Minibinder edits against methylmalonyl-CoA epimerase

The target was a bacterial methylmalonyl-CoA epimerase.

Target sequence: MKIKRIAHIGVAVADSEKASQFYTDMLGLSLESNEMVGELQVHFVPVGGTNIELCQSTTEDGVIAKWIAKRGEGVQHVAYEVEDIDAALEELKAKGVPLLDQTPRLGAHKARIAFIHPKATNGVLTELCEYPKDH

Starting binder sequence: GEEEEEEEEELLELLRNLPIEMYEIEDDLLDEFLEENPDLSEEEIEEVEKESEEVRDENFEKMYNLLKEGYPKEEILKAFEKEMLNFLKEFAKR

Folding the sequences together gives this model.
């Protein structure tokens, strides 16, 4: 398979606005936006074409709240952009790599996505994504 | 327009997280099961882990479609937890 880049890194945080201040005030990065996506408050910090996504659950049963309760704050996932996700998944399956998604699914920005099982990646939840050619 | 795109992206983020949340339920229940069954052989542990992955994969499409249709995520996850618990109970009888 051909990895093109790291598309984004999701970071589980208790307070995404407060967490973003380190990136803007101490690292001198720019905040692109902050958005509510379902129950998530997300602050987006672009770095060289890769987004740092500071993700906060706003409900107790939210996915990031549950993650933090079990693992603490920190990197929650890394997303790699691939040139051909169908071929990538076929190759991983042939190598016996366990997956959370057996086939690509539709994600944000018309991306096709799939998650690799964390046991294959030392516990780092890993996403593969392919964007449309005109993205 | 723009409002429809925002609603679509919100739904897709919810759908994107579903396999992660199902995996977390499976992981928690497996940890509890293995703690309660310390005498399982390495082969039996591999077997229950492989079969639990199959239960998650077999249930994924149904639960994805329910979530896509607007069924409450909390109820979907409770139903999956019940399916996983039923599997583990049947495994323990073997």
């Amino acid at each position: 398979m051909k990895i093109k880049r790291i598309a984004h890194i999701g970071v589980a945080v208790a307070d995404s606005e407060k967490a973003s201040q380190f990136y803007t005030d101490m690292l001198g990065l720019s905040l692109e936006s902050n958005e509510m996506v379902g129950e998530l408050q997300v602050h987006f910090v672009p770095v060289g074409g890769t987004n740092i996504e500071l993700c906060q659950s706003t409900t107790e049963d939210g996915v990031i709240a549950k993650w933090i309760a079990k693992r603490g704050e920190g990197v929650q996932h890394v997303a790699y952009e691939v040139e051909d996700i169908d071929a990538a998944l076929e190759e991983l399956k042939a190598k016996g790599v366990p997956l959370l998604d057996q086939t690509p699914r539709l994600g944000a920005h018309k991306a096709r996505i799939a998650f690799i099982h964390p046991k294959a990646t030392n516990g780092v939840l890993t996403e593969l994504c392919e964007y449309p050619k005109d993205h | 327009g723009e409002e429809e795109e925002e609603e679509e992206e919100e739904l897709l983020e919810l759908l994107r997280n579903l396999p992660i949340e199902m995996y977390e339920i499976e992981d928690d229940l497996l940890d509890e099961f293995l703690e309660e069954n310390p005498d399982l052989s390495e082969e039996e542990i591999e077997e229950v882990e492989k079969e639990s992955e199959e239960v998650r994969d077999e249930n994924f499409e149904k639960m994805y479609n329910l979530l896509k249709e607007g069924y409450p995520k909390e109820e979907i996850l409770k139903a999956f937890e019940k399916e996983m618990l039923n599997f583990l109970k049947e495994f323990a009888k073997r």

Every structure and binding effect described here was predicted by computation rather than measured.

Trial 1 changed the binder's E to A at position 21 and E to K at position 61. E21 had rested against target V63, while E61 had no steady partner. Relative to the incumbent, at this point the starting design, predicted binding deteriorated. Neither new residue held a contact, and although binder E49 gained a salt bridge to target K119, this may not have repaid the lost packing.

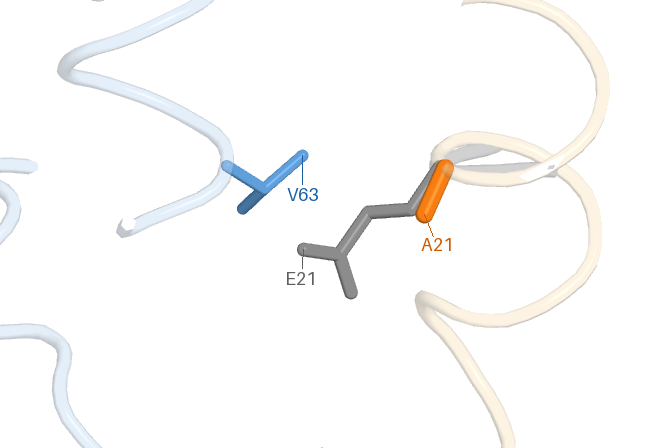
E to A at position 21 beside target V63, with the old side chain gray, the new one orange and target residues blue. Dashes in these pictures mark polar contacts in a single prediction; some don't hold up in repeat predictions, and the text doesn't count them.

Trial 2 made two edits, I to T at position 20 and R to V at position 56. I20 had packed against target F115 and L125, and R56 had grazed target L99, L100 and H117. The predicted outcome for binding was a steep decline. The variant could not be placed reliably on the target. Small, polar threonine plausibly suited the hydrophobic patch poorly, though either edit could have been responsible.

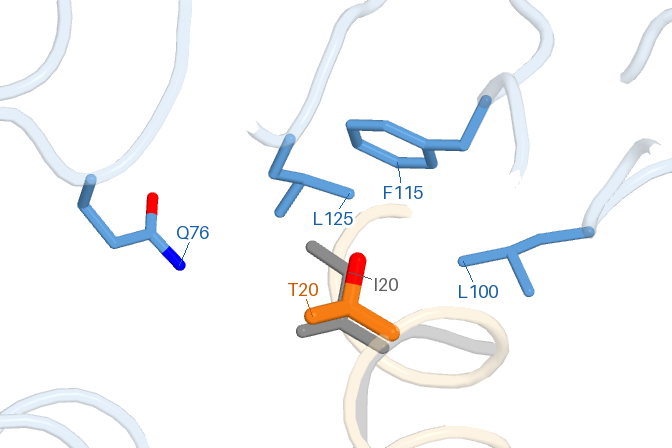
I to T at position 20, laid onto the incumbent's pose, with target Q76, L100, F115 and L125.

Trial 3 combined R to K at position 16 with E to F at position 24. R16 had hydrogen-bonded to target H77, lain against I113 and F115, and paired with E127. E24 had touched target W67 and formed salt bridges with K70 and R71. The pair was flagged for a predicted affinity loss. Lysine kept most of arginine's partners but traded H77 for a backbone hydrogen bond with target R105, and phenylalanine kept only W67. New links from binder E21 and Y23 to target K66 and R71, respectively, apparently did not replace the lost polar contacts.

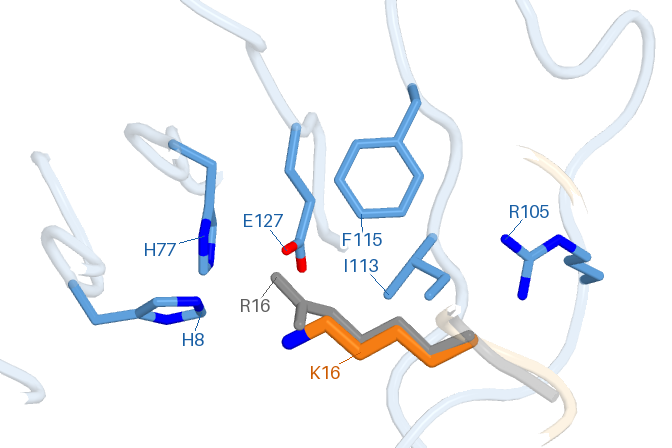
R to K at position 16, with target H8, H77, R105, I113, F115 and E127.

Trial 4 changed L to Y at position 12, which had leaned on target L106, and R to L at position 56, near target L99, L100 and H117. In short, binding was predicted to be worse. Y12 reached target L106 and G107, L56 only brushed L100, and binder E53 settled against target H117. These small shifts did not clearly explain the loss.

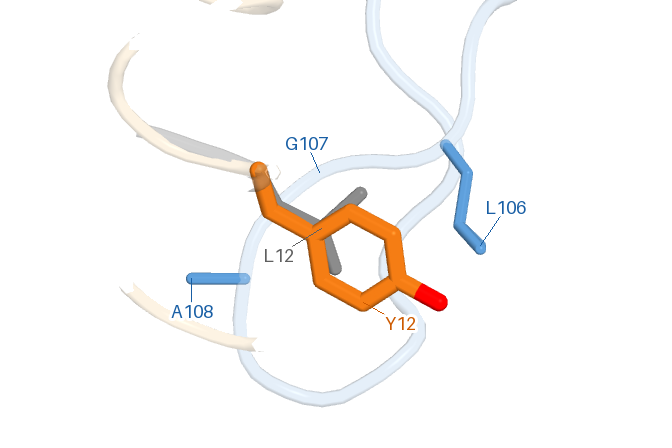
L to Y at position 12, with target L106, G107 and A108.

Trial 5 changed E to P at position 9, which had no steady contact, and E to Q at position 53, which had paired with target K119. The variant's predicted affinity stayed about level with the incumbent's, and the edits were not kept. Q53 merely skimmed target P98 and L99, but binder E49 took over the salt bridge, which may have compensated.

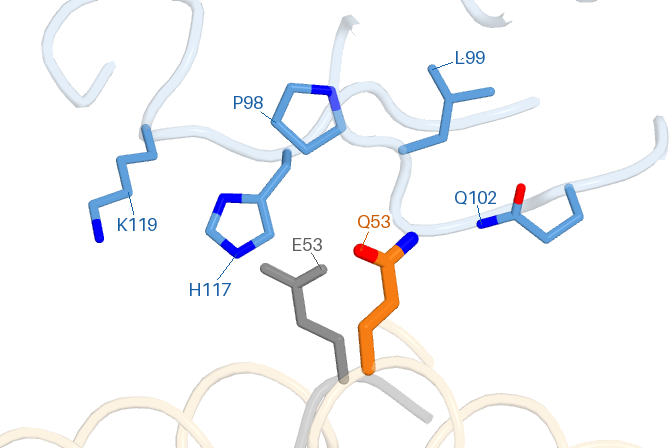
E to Q at position 53, with target P98, L99, Q102, H117 and K119.

Trial 6 introduced E to T at position 24 and F to Y at position 60. E24 had engaged target W67, K70 and R71, and F60 had lain against target R105. Relative to the incumbent, modelled binding weakened. T24 scarcely reached W67, and binder R16 lost its packing against target F115. Y60 hydrogen-bonded to target D101 and R105, while binder D27 and D31 picked up R71 and K70. As in trial 3, other contacts seemed unable to stand in for E24.

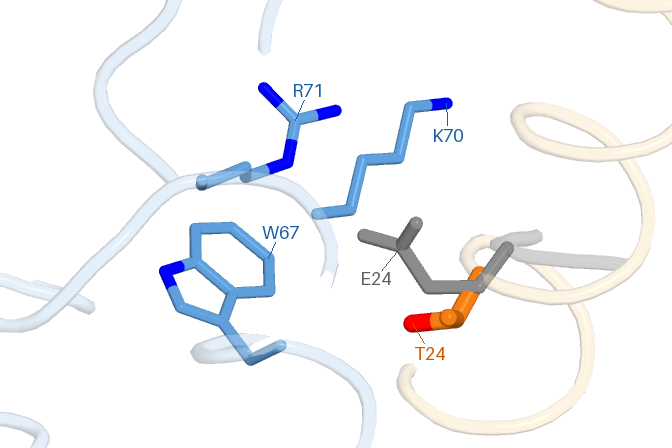
E to T at position 24, with target W67, K70 and R71.

Trial 7 changed L to Y at position 12 and Y to L at position 64, residues that had touched target L106 and R105, respectively. The computed outcome for binding was essentially no change, so the incumbent stayed. Y12 still met L106, L64 had no lasting partner, and binder P19 slipped off target D101. Tyrosine thus looked tolerable at position 12, casting suspicion on the removal of R56 in trial 4.

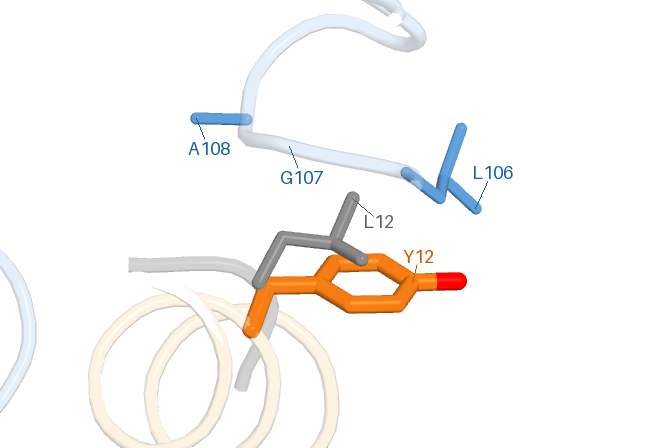
L to Y at position 12, beside target L106, G107 and A108.

Trial 8 changed F to N at position 60 and E to D at position 61, both in the second helix. F60 had packed against target R105, whereas E61 had no steady contact. This pair was flagged for a predicted affinity gain and became the incumbent. N60 hydrogen-bonded to the backbone of target L100, and binder D61 formed a salt bridge with R105. Short polar side chains seemed to fit this edge of the site, although the two contributions could not be separated.

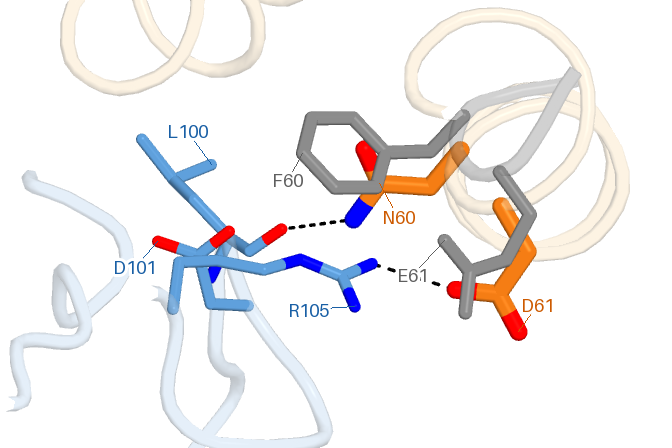
F to N at position 60 and E to D at position 61, with target L100, D101 and R105.

Trial 9 changed Y to A at position 23 and E to R at position 53. Y23 had covered target L100, H117 and P118, and E53 had paired with target K119. The short version was weaker expected binding. A23 retained only L100, R53 just grazed target P98, and binder D27 lost its bridge to target K70. Both the smaller packing surface and the reversed charge were plausible causes.

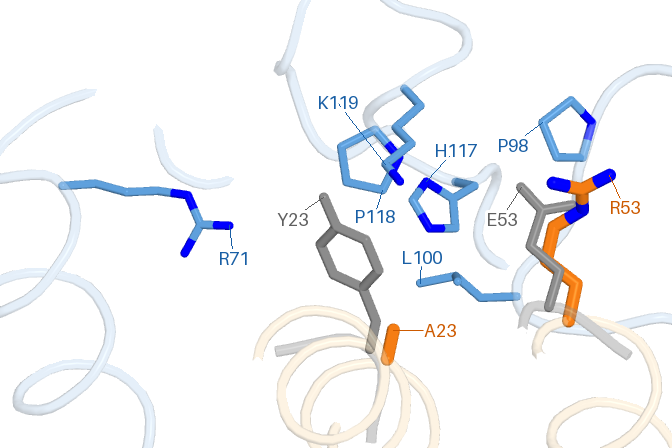
Y to A at position 23 and E to R at position 53, with target R71, P98, L100, H117, P118 and K119.

Trial 10 changed E to A at position 9 and K to R at position 73, neither of which had touched the target steadily. The variant's predicted affinity rose above the incumbent's, and both edits were carried forward. A9 brushed target V37. R73, in the third helix, formed a salt bridge with target D61 and a hydrogen bond to its backbone, despite the nearby positive charge of target K66. Arginine's broad guanidinium group probably helped secure this loop, but it was not tested alone.

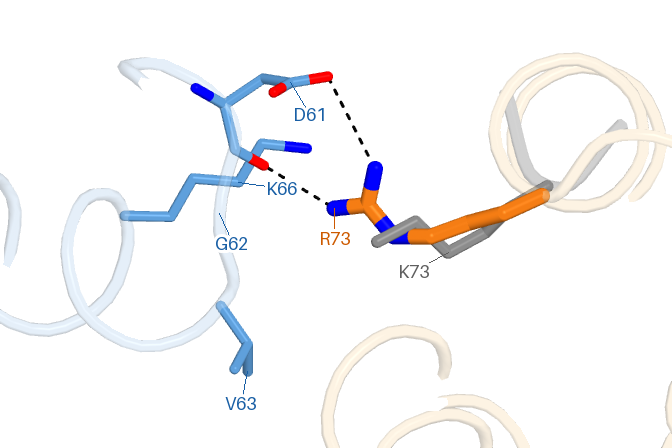
K to R at position 73, with target D61, G62, V63 and K66.

Trial 11 changed L to Q at position 12, which had rested on target L106, and A to E at position 79, which had no steady partner. Against the new incumbent, predicted binding deteriorated. Q12 touched target L106 and G107, and E79 remained unengaged. Polar glutamine may have suited L106 less well than leucine or tyrosine, but the contacts left the cause open.

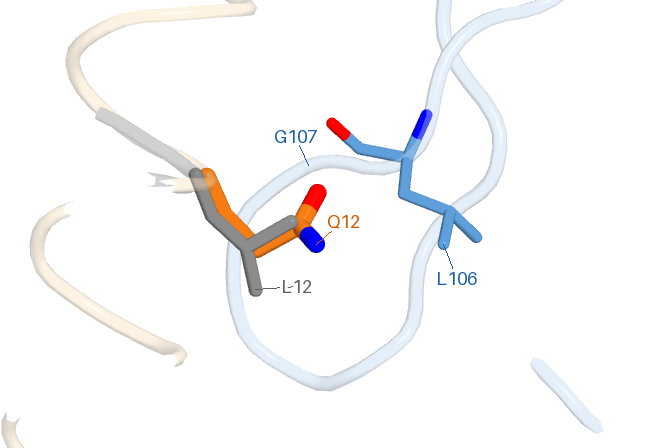
L to Q at position 12, with target L106 and G107.

Trial 12 changed N to V at position 60 and D to E at position 61. In the incumbent, N60 had hydrogen-bonded to target R105 and the L100 backbone, and binder D61 had paired with R105. The predicted outcome was a decline in binding. V60 made only glancing contact with target L100 and D101, as did E61 with T103, while R105 instead met binder L15, R16 and P19. Valine's side chain offered no hydrogen bonds, and the longer glutamate may have misplaced its charge.

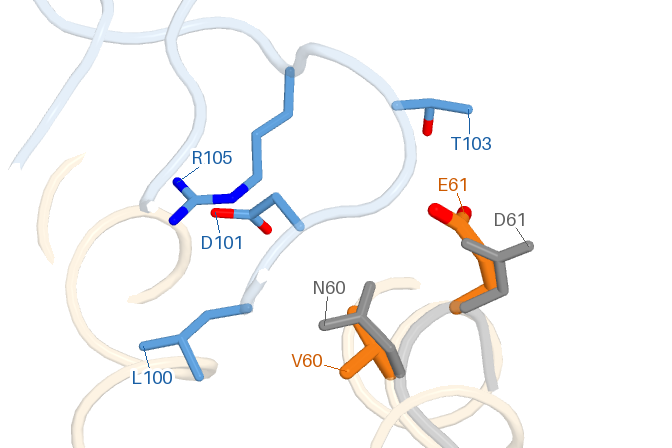
N to V at position 60 and D to E at position 61, with target L100, D101, T103 and R105.

Trial 13 changed D to A at position 28 and R to H at position 73, whose salt bridges had gone to target K70 and D61, respectively. The edits were flagged for a large predicted affinity loss. A28 hardly reached K70, H73 held no contact, and binder N17 came away from target V63. Alanine and the shorter, mostly neutral histidine probably could not replace two charged anchors.

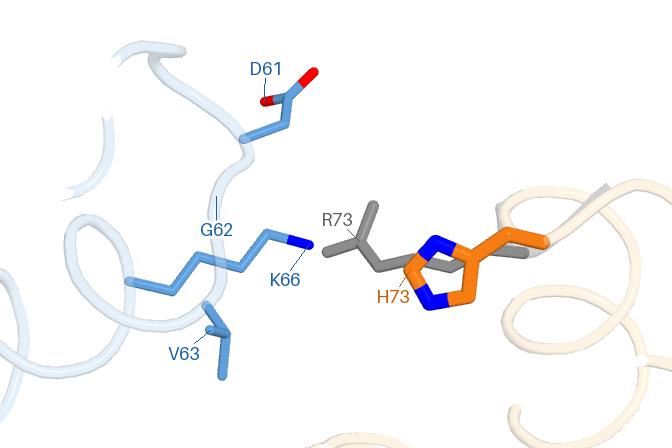
R to H at position 73, with target D61, G62, V63 and K66.

Trial 14 changed P to N at position 19, which had sat against target D101, and R to L at position 56, which had lightly touched target L99, L100 and H117. In short, modelled binding was far worse. N19 hydrogen-bonded to D101 and L56 grazed L100, while binder E10 and E13 lost their packing against target G38 and L40. Removing proline may have shifted the first helix, though every variant lacking R56 had also fared worse.

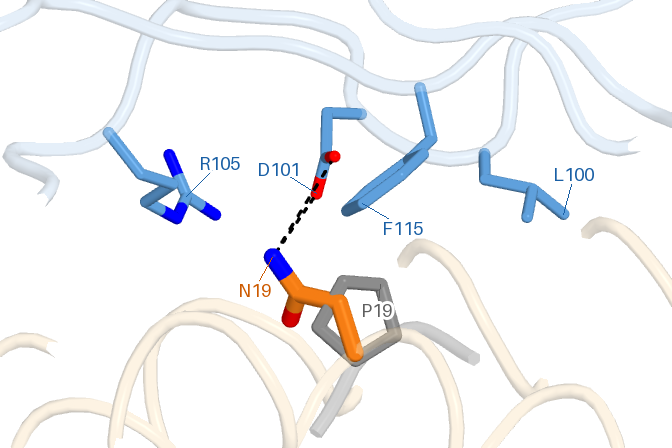
P to N at position 19, with target L100, D101, R105 and F115.

Trial 15 changed E to R at position 21 and E to R at position 24. E21 had met target V63, and E24 had engaged target W67, K70 and R71. The variant's predicted affinity sank far below the incumbent's. No dependable bound arrangement emerged. Repulsion was a likely reason, since both arginines would have faced a target helix bearing K66, K70 and R71.

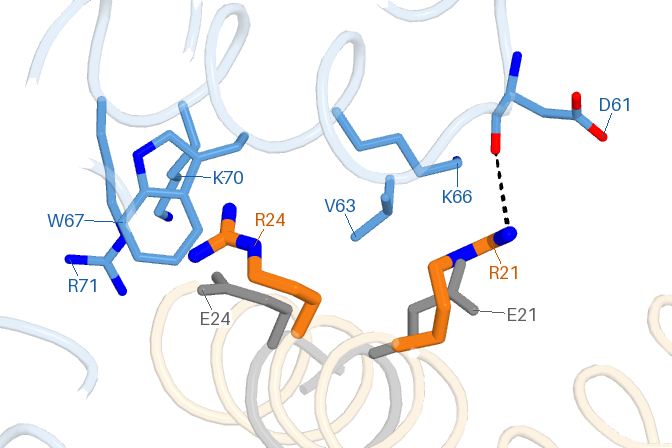
E to R at positions 21 and 24, with target D61, V63, K66, W67, K70 and R71.

Trial 16 changed N to E at position 17, which had touched target V63, and Y to Q at position 23, which had spanned target L100, H117 and P118. Relative to the incumbent, predicted binding deteriorated sharply. The binder's placement was too uncertain to assign contacts. Losing the aromatic ring may have hurt, as in trial 9, and so may putting a charge against V63.

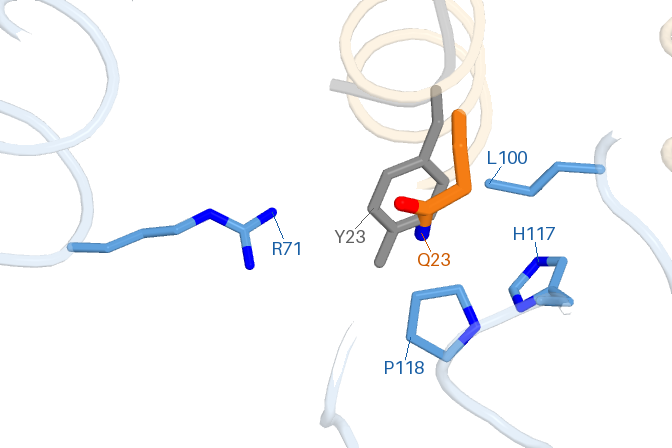
Y to Q at position 23, with target R71, L100, H117 and P118.

The best design overall came from trial 10 and differed from the start at binder A9, N60, D61 and R73. Its predicted binding was far better than the starting design's, and its interface was modelled with confidence.

Final binder sequence: GEEEEEEEAELLELLRNLPIEMYEIEDDLLDEFLEENPDLSEEEIEEVEKESEEVRDENNDKMYNLLKEGYPREEILKAFEKEMLNFLKEFAKR

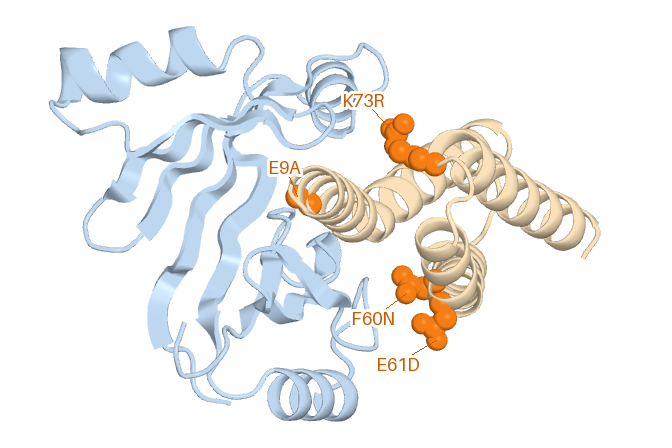
The whole final complex, with the target pale blue, the binder pale orange and the side chains that differ from the start as orange spheres.

Because edits came in pairs, the preferences of single positions remained inferences. The predictions favored a first helix with arginine at 16 for target H77 and E127, a hydrophobic isoleucine at 20 for target F115 and L125, and an aromatic tyrosine at 23 for target L100, H117 and P118. They also favored acids at binder positions 21, 24, 27 and 28, facing the target's basic helix, and leucine or perhaps tyrosine at 12. On the other helices, they favored asparagine at 60 and aspartate at 61 for the target's L100 backbone and R105, an acid within reach of target K119, and arginine at 73 for target D61. They argued against positive charges opposite target K70 and R71, against smaller or more polar side chains at 20 and 23, and against replacing binder P19 or R56 merely because their contacts looked modest.